Successive side-chain swaps in a nanobody against a peptidoglycan binding-like domain

The target is the peptidoglycan binding-like domain-containing protein from *Streptomyces*, possibly one domain of it.

Target, numbered sequentially: MTSPASKAPEADRTADEGAETLDETPRPEPAPVLSKGMSGAEVLEMQRRLNQIGRSLKVEEDGQYNGNEVRAISRYQNMFGVEGDPQGVYGPATRSSLESRTQV

Starting nanobody, also numbered sequentially: DVQLQESGGGLVQAGGSLRLSCAASGSISSFEATGWWRQAPGKEREFVARIIDGVNPALADSVKGRFTISIDSAENTLALQMNRLKPEDTAVYYCFATDDDAYWGQGTQVTVSS

The predicted pose of the binder on its target:
């Protein structure tokens, strides 16, 4: 488990003008990435949000991220064009997309 | 067990048009979602377009105004009409569909030359 520090990571990068760089600079204290094997209130909220979308995304609201959640998140990503997170992983892009169309 | 098969890929000049089709072994209109993703060599896959419940289309910003997605109920196919093609549209295009499970086709190559 990495603890987020209060300082911004890599705010001052070397500027190689003309080189394509990813703007993957993480923000301080980002929302947690959820993946298989995790549990808790953040997983439960994700499950409740998935259950608002469609029949193919229904999961048990048990706060456990298992194979069912991996499949549901992967399906969500494909259905709604989510890029930038690994398949089946509830990262920042998937969270932003799902939160934008659901209520808790 | 649903099978998806893409067709309609090929070589086309920039500014040209191409129509991709995706045939399904089951009823294409019954899926909760159908759509297209693409992948160019050495790149991450990229969303192109989808339809929710057979009637609710959305397209990626990069293709809006140029591509149209539709279901052809008579032919039982998902179609992607691609107009004003650019070299950056060059990729393998994959059809997908979801109901209680998720399905992918094998892909069809689209190459846009300048």
């Amino acid at each position: 488990m990495t603890s987020p520090a209060s300082k911004a990571p890599e705010a001052d990068r070397t500027a190689d003008e003309g080189a394509e760089t990813l703007d993957e600079t993480p923000r301080p204290e980002p929302a947690p990435v959820l993946s298989k094997g995790m549990s808790g209130a953040e997983v439960l909220e994700m499950q409740r949000r998935l259950n608002q979308i469609g029949r193919s995304l229904k999961v048990e609201e048990d706060g456990q991220y298992n194979g069912n959640e991996v499949r549901a998140i992967s399906r969500y990503q494909n259905m709604f064009g989510v890029e930038g997170d690994p398949q089946g992983v509830y990262g920042p892009a998937t969270r932003s997309s799902l939160e934008s169309r659901t209520q808790v | 067990d649903v099978q998806l098969q893409e067709s309609g890929g090929g070589l086309v000049q920039a500014g040209g048009s191409l129509r991709l089709s995706c045939a399904a072994s089951g009823s294409i209109s019954s899926f909760e979602a159908t759509g297209w993703w693409r992948q160019a060599p050495g790149k991450e896959r990229e969303f192109v377009a989808r339809i929710i419940d057979g009637v609710n289309p959305a397209l990626a910003d990069s293709v809006k105004g140029r591509f149209t997605i539709s279901i052809d109920s008579a032919e039982n196919t998902l179609a992607l009409q691609m107009n004003r093609l650019k070299p950056e549209d060059t990729a393998v295009y994959y059809c997908f569909a979801t109901d209680d499970d998720a399905y992918w086709g094998q892909g069809t190559q689209v190459t846009v030359s300048s």

Every structure described here is a computed model, and every gain or loss in binding is a prediction drawn from such models, not a measurement.

The first round makes two swaps in the starting design, which serves as the first template, the name used throughout for the best design so far. A33L enlarges a small CDR1 residue that packs against the target's M79. D99G removes an acidic side chain from CDR3, where D99 comes only lightly into contact with the target's S56. For the A33L and D99G variant, predicted affinity for the target relative to the template falls steeply. The model no longer settles on a reliable placement of the binder, so there are no new contacts to read. The larger leucine may crowd a space that suits alanine, but the two swaps came together and the fault cannot be assigned to either. The template is unchanged.

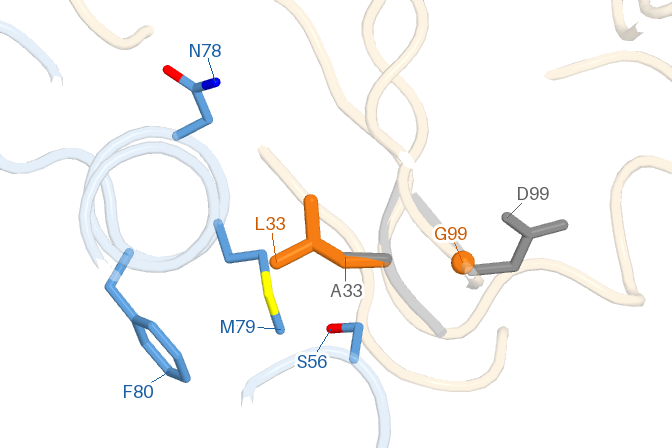
A33L and D99G laid onto the earlier design's pose, with the old side chains in gray, the new ones in orange and the target's S56, N78, M79 and F80 in blue. Throughout, dashed lines are the polar contacts of just the one model drawn; the text goes by what most predictions agree on, which may be fewer bonds.

The next round swaps a single CDR3 residue, T98V. In the template, T98 lies at the edge of the contact, close to the target's S56 and M79 but pressing firmly on neither. T98V, within the binding region of the binder, is predicted to favor binding to the target strongly. V98 now packs on the target's R75 and M79. Valine is close to threonine in size but has a methyl group in place of the hydroxyl, so the likely reason is that a nonpolar surface suits this spot better than a polar one. V98 is carried forward, and the design that holds it becomes the template.

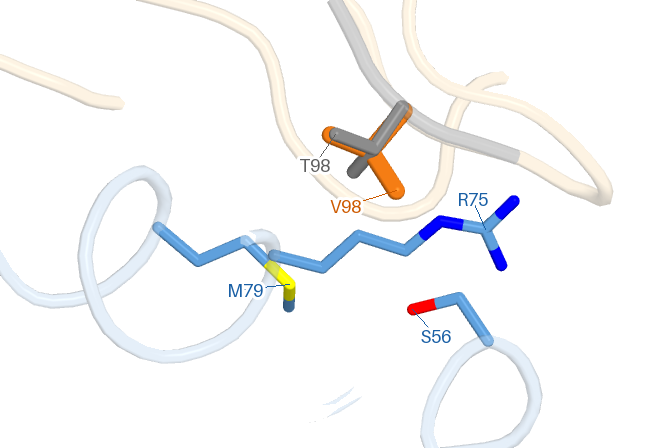
T98V, shown with the target's S56, R75 and M79.

The following round lengthens an acidic CDR3 residue by one carbon: D100E. D100 meets the target through its backbone, which hydrogen-bonds to R75. With the template as the baseline, D100E is expected to keep affinity for the target about where it was. E100 makes the same backbone hydrogen bond to R75. Since the contact does not depend on the side chain, a slightly longer one of the same charge probably changes little. The template keeps D100.

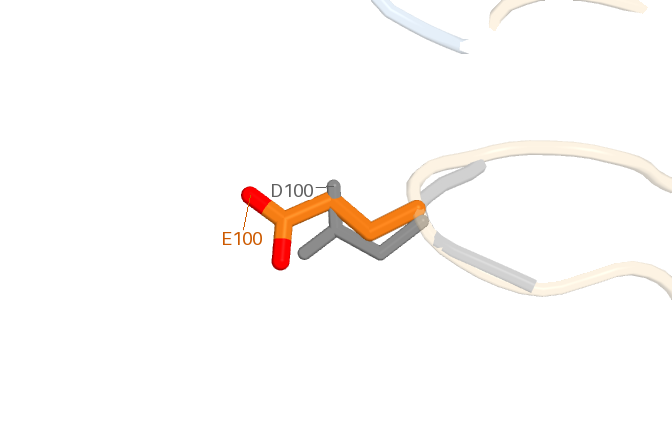
D100E, with no target residue close enough to be drawn.

Two swaps come next, E32N in CDR1 and F96S in CDR3. E32 is among the busiest residues of the interface: it packs on the target's G54, R55 and M79, and its side chain hydrogen-bonds to S56 and to the backbone of R55 and S56. F96 packs on the target's N78 and M79. The predicted affinity annotation for E32N with F96S is a large decline from the template. No dependable pose comes back, so the replacement contacts are unknown. The pair gives up an acidic group and a large aromatic one at once, and either loss could plausibly be costly; this round cannot separate them. Neither swap is kept.

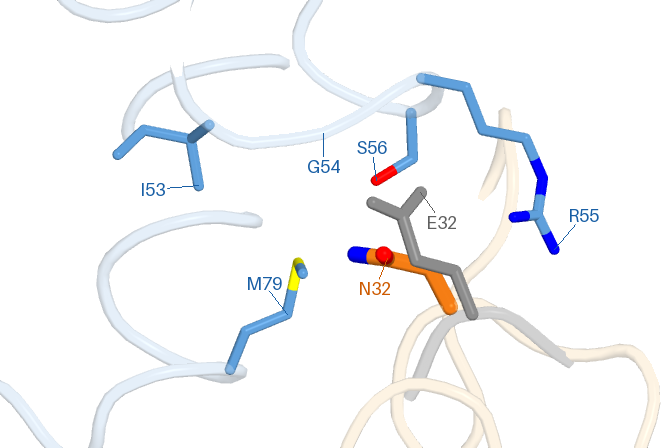
E32N laid onto the earlier design's pose, with the target's I53, G54, R55, S56 and M79.

Another acidic CDR3 residue is then lengthened, D101E. D101 forms a salt bridge with the target's R75. For the D101E variant, predicted affinity for the target relative to the template stays about level. E101 forms the salt bridge with R75 as well. The negative charge is probably what counts here, and glutamate supplies it as aspartate does. The template keeps D101.

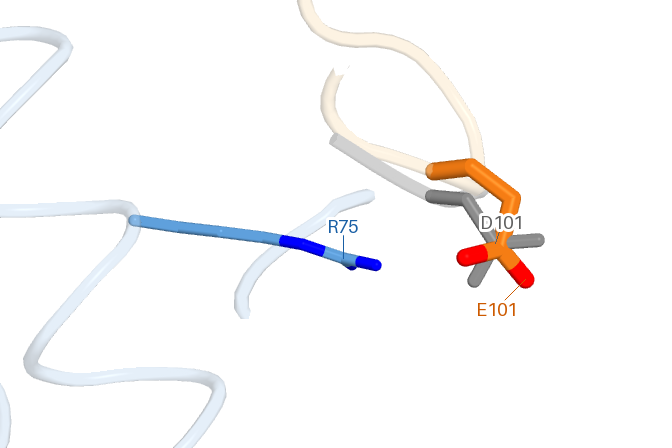
D101E, shown with the target's R75.

Attention moves to CDR2 with R50M. R50 sits near the target's M79 and F80 and touches both only lightly. R50M, within the binding region of the binder, is predicted to disfavor binding to the target strongly. The modelled complex loses its definition, and no contact can be assigned to M50. Methionine is also long and flexible but carries no charge, so the loss of the positive charge may matter; the template's light contacts do not explain so large an effect. R50 stays.

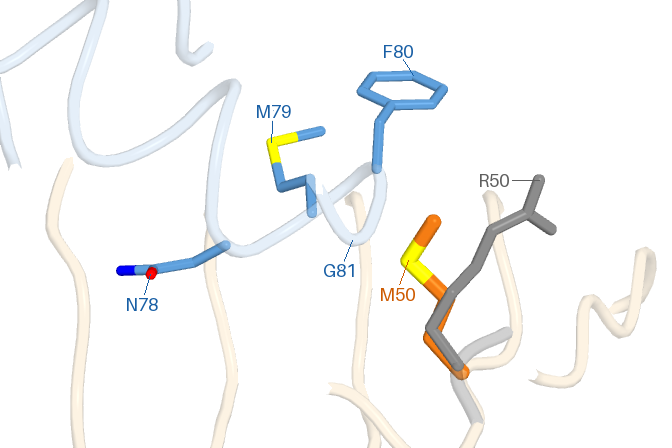
R50M laid onto the earlier design's pose, with the target's N78, M79, F80 and G81.

R50 is swapped again, now for an aromatic residue, in R50Y together with D99G. R50 still has its light contacts with M79 and F80, and in the current template D99 lies close to the target's S56 and R75 without a firm contact. With the template as the baseline, R50Y and D99G together are predicted to lower affinity for the target by a wide margin. Again the binder has no trustworthy placement. Tyrosine, like methionine, lacks arginine's charge, which fits the previous round, but the loss of acidic D99 close to R75 could contribute too. Both swaps are dropped.

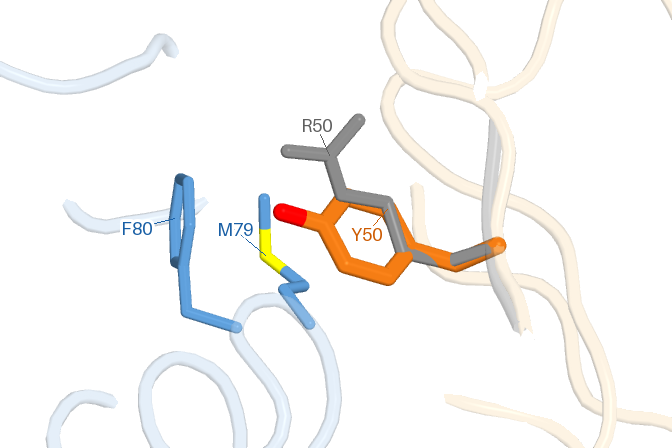
R50Y laid onto the earlier design's pose, with the target's M79 and F80.

The next round pairs R50F with F96Q. The first puts a nonpolar ring where R50 lies near M79 and F80; the second puts a polar, uncharged side chain where F96 packs on N78 and M79. The predicted affinity annotation for R50F with F96Q is a large decline from the template. The model cannot place this variant with any certainty, and no new contacts can be described. One swap removes a charge and the other a hydrophobic ring, so the cause may lie with either or both. The template is unchanged.

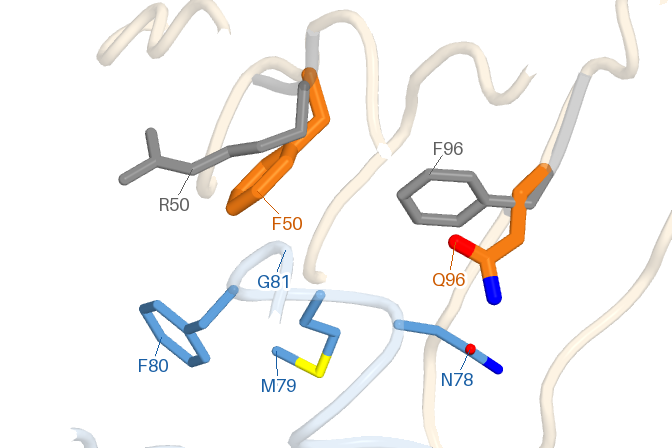
R50F and F96Q laid onto the earlier design's pose, with the target's N78, M79, F80 and G81.

A33F and F96N follow as a pair. A33 is the small CDR1 residue against M79, and F96 packs on N78 and M79. In effect, the round adds a phenylalanine at one position and removes one at another. For the A33F and F96N variant, predicted affinity for the target relative to the template falls steeply. The interface is not modelled reliably enough to say what F33 or N96 touches. Bulk at 33 and polarity at 96 are both plausible causes, and the pairing leaves them tangled. Neither swap is kept.

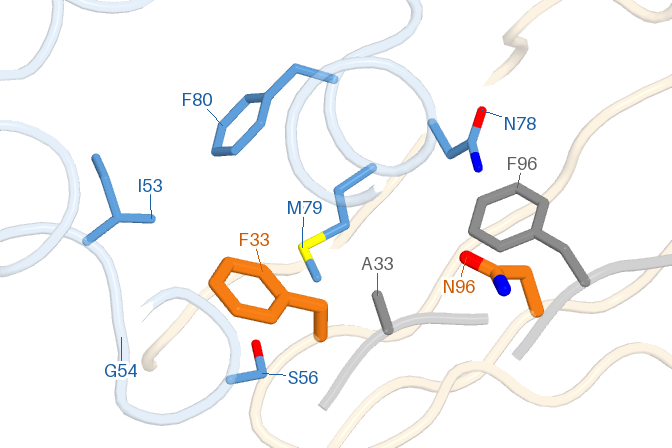
A33F and F96N, shown with the target's I53, G54, S56, N78, M79 and F80.

The next round returns to position 98 with V98R. V98 packs on the target's R75 and M79, and the swap puts a long, positively charged side chain in its place. V98R, within the binding region of the binder, is predicted to disfavor binding to the target strongly. The variant yields no pose worth interpreting. Arginine is both much larger than valine and of the same charge as the neighboring R75, so crowding, repulsion or both may be at work. V98 stays.

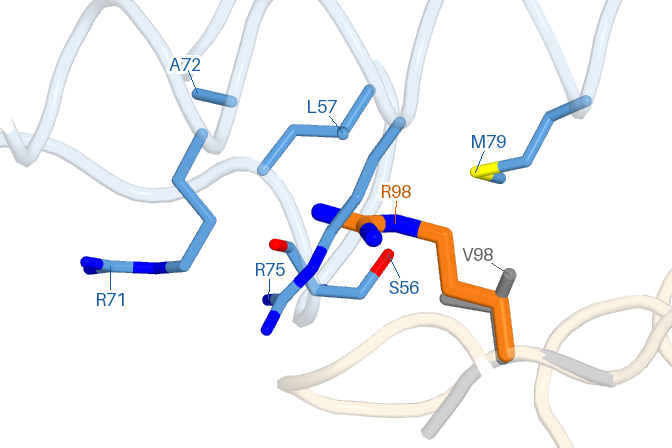
V98R laid onto the earlier design's pose, with the target's S56, L57, R71, A72, R75 and M79.

Two leucines are then introduced together, D53L in CDR2 and V98L in CDR3. D53 forms a salt bridge with the target's R55, while V98 packs on R75 and M79. With the template as the baseline, D53L and V98L together are predicted to lower affinity for the target by a wide margin. L53 has no steady contact with the target. L98 still packs on R75 and M79 and adds S56, and the binder's R50 now packs on F80. The lost salt bridge is the clearest deficit among these contacts and a likely reason, though V98L was not tested apart from it. The template keeps D53 and V98.

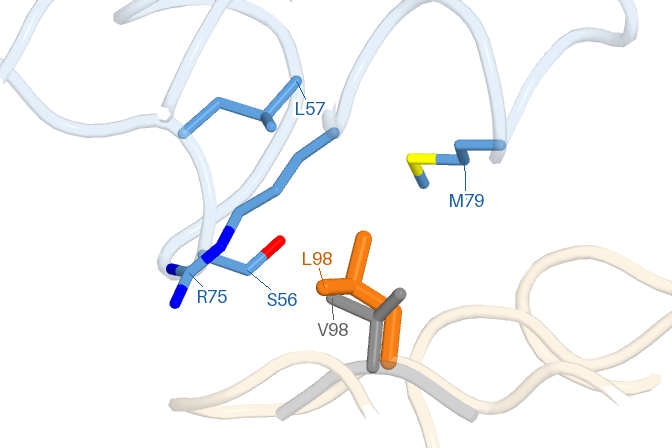
V98L, shown with the target's S56, L57, R75 and M79.

E32 is now swapped by itself, E32S. As before, E32 packs on G54, R55 and M79 and hydrogen-bonds through its side chain to S56 and to the backbone of R55 and S56. The predicted affinity annotation for E32S is a large decline from the template. No settled arrangement of the complex emerges. Serine is shorter and uncharged, so it probably cannot replace the reach and acidity of glutamate; asparagine, tried earlier in a pair, shares both shortcomings. E32 stays.

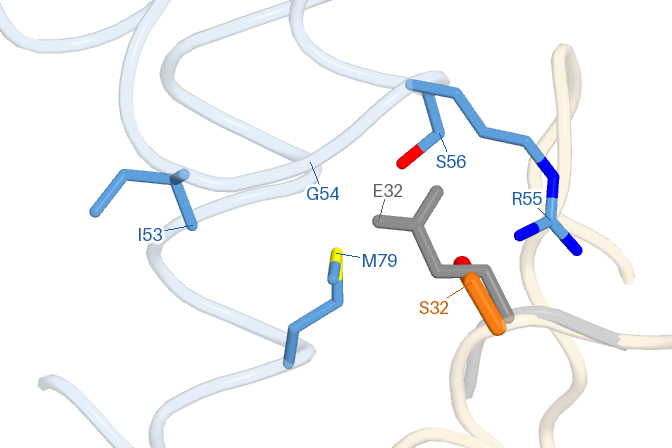
E32S laid onto the earlier design's pose, with the target's I53, G54, R55, S56 and M79.

F96 also gets a round of its own, F96H. The swap keeps an aromatic ring but makes it smaller and more polar, at a position where F96 packs on the target's N78 and M79. For the F96H variant, predicted affinity for the target relative to the template falls steeply. The model gives no firm position for H96. Since histidine is aromatic too, a ring alone is evidently not enough in these predictions; the greater size and nonpolar character of phenylalanine probably matter. F96 stays.

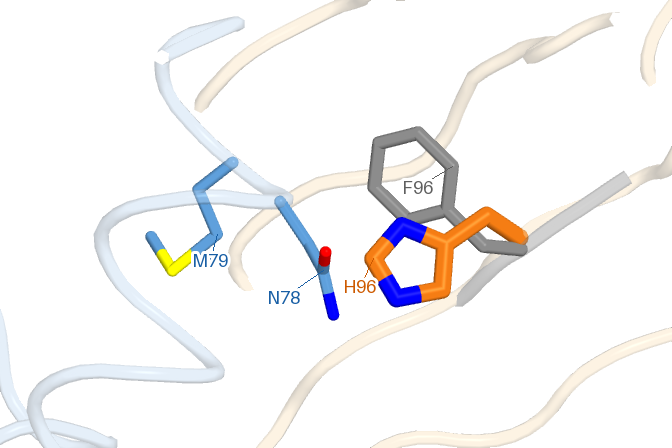
F96H laid onto the earlier design's pose, with the target's N78 and M79.

F96E and D100N come next. The first replaces the ring packed on N78 and M79 with an acid; the second removes the charge from D100, whose backbone hydrogen-bonds to R75. F96E with D100N, within the binding region of the binder, is predicted to disfavor binding to the target strongly. The binder takes up a different pose, in which E96 forms a salt bridge with the target's R101 and the side chain of N100 hydrogen-bonds to R75. These polar contacts probably do not make up for the lost packing of F96, though the two swaps were not separated. Both are dropped.

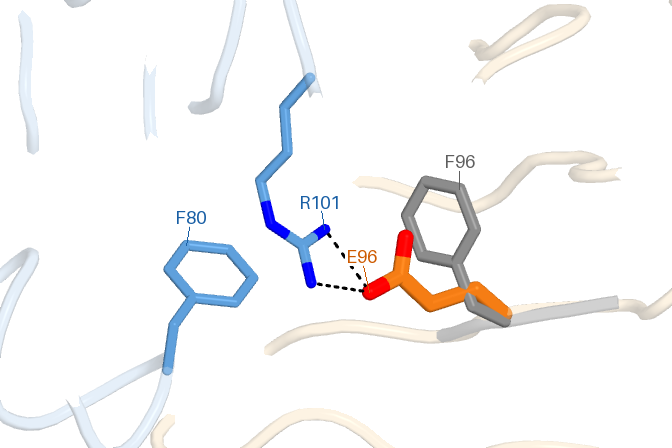
F96E, with the old binder laid onto the new pose and the target's F80 and R101 drawn.

The next pair is S30D in CDR1 and A102L in CDR3. S30 hydrogen-bonds to the target's R55 through its backbone, and A102 only grazes R75. With the template as the baseline, S30D and A102L together are predicted to raise affinity for the target by a wide margin. D30 keeps the backbone hydrogen bond to R55, L102 packs on N78, and the side chain of R50 now hydrogen-bonds to the backbone of M79. The larger nonpolar surface of L102 may help, and an acid near R55 may as well, but their shares are unknown. D30 and L102 both enter the template, alongside V98.

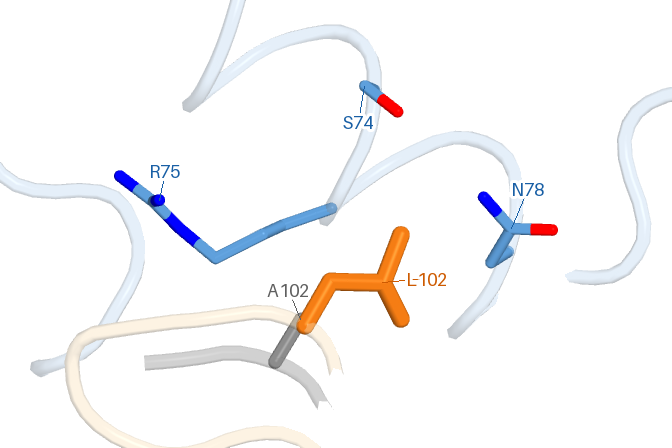
A102L, shown with the target's S74, R75 and N78.

Position 98 is then enlarged by a single carbon, V98I. V98 packs on R75 and M79 in the current template. The predicted affinity annotation for V98I is no clear departure from the template. I98 packs on the same two residues, the binder's I52 now packs on M79 and F80, and R50 no longer lies close to the like-charged R101. Isoleucine is nonpolar and branched like valine, which may be why it is tolerated; the contacts do not explain why the added packing brings no predicted gain. The template keeps V98.

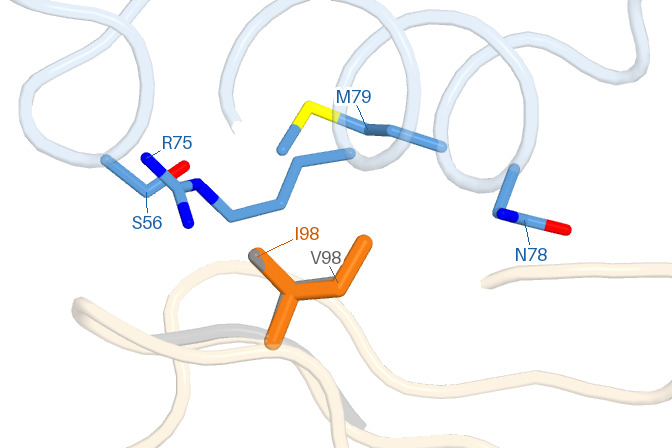
V98I, shown with the target's S56, R75, N78 and M79.

The best design overall is therefore the starting nanobody with T98V, S30D and A102L, predicted to bind far better than the start.

Final design: DVQLQESGGGLVQAGGSLRLSCAASGSISDFEATGWWRQAPGKEREFVARIIDGVNPALADSVKGRFTISIDSAENTLALQMNRLKPEDTAVYYCFAVDDDLYWGQGTQVTVSS

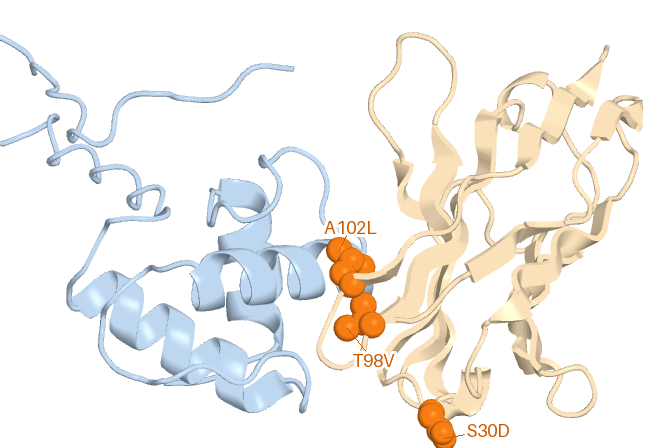
The whole final complex, with the target in pale blue, the binder in pale orange and the side chains that differ from the start as orange spheres.

Taken together, the predictions favor a binder that sets a nonpolar center against the target's N78 and M79 and surrounds it with acids facing R55 and R75. At position 96 they favor phenylalanine: histidine fails alone, and serine, glutamine, asparagine and glutamate fail in pairs. At 98 they favor a modest, branched nonpolar residue, valine or isoleucine, and disfavor arginine; leucine remains uncertain because it was tried only with D53L. Position 32 calls for glutamate, whose side chain serves the R55 and S56 stretch. An acid at 101 holds R75, and aspartate and glutamate do so equally well. Position 100 accepts either acid, since its contact runs through the backbone. R50 is best left as arginine, even though its contacts are modest in most of the models. More tentatively, the predictions favor keeping A33 small, D53 acidic and D99 in place, since each was replaced only in company. Leucine at 102 and aspartate at 30 are favored as a pair. W37, R45, F47 and W104 also contact the target around N78, G81 and E83, but they were never varied, so their importance is untested. What to avoid, on this evidence, is polarity at 96, positive charge at 98, and the loss of the acid at 32 or the arginine at 50.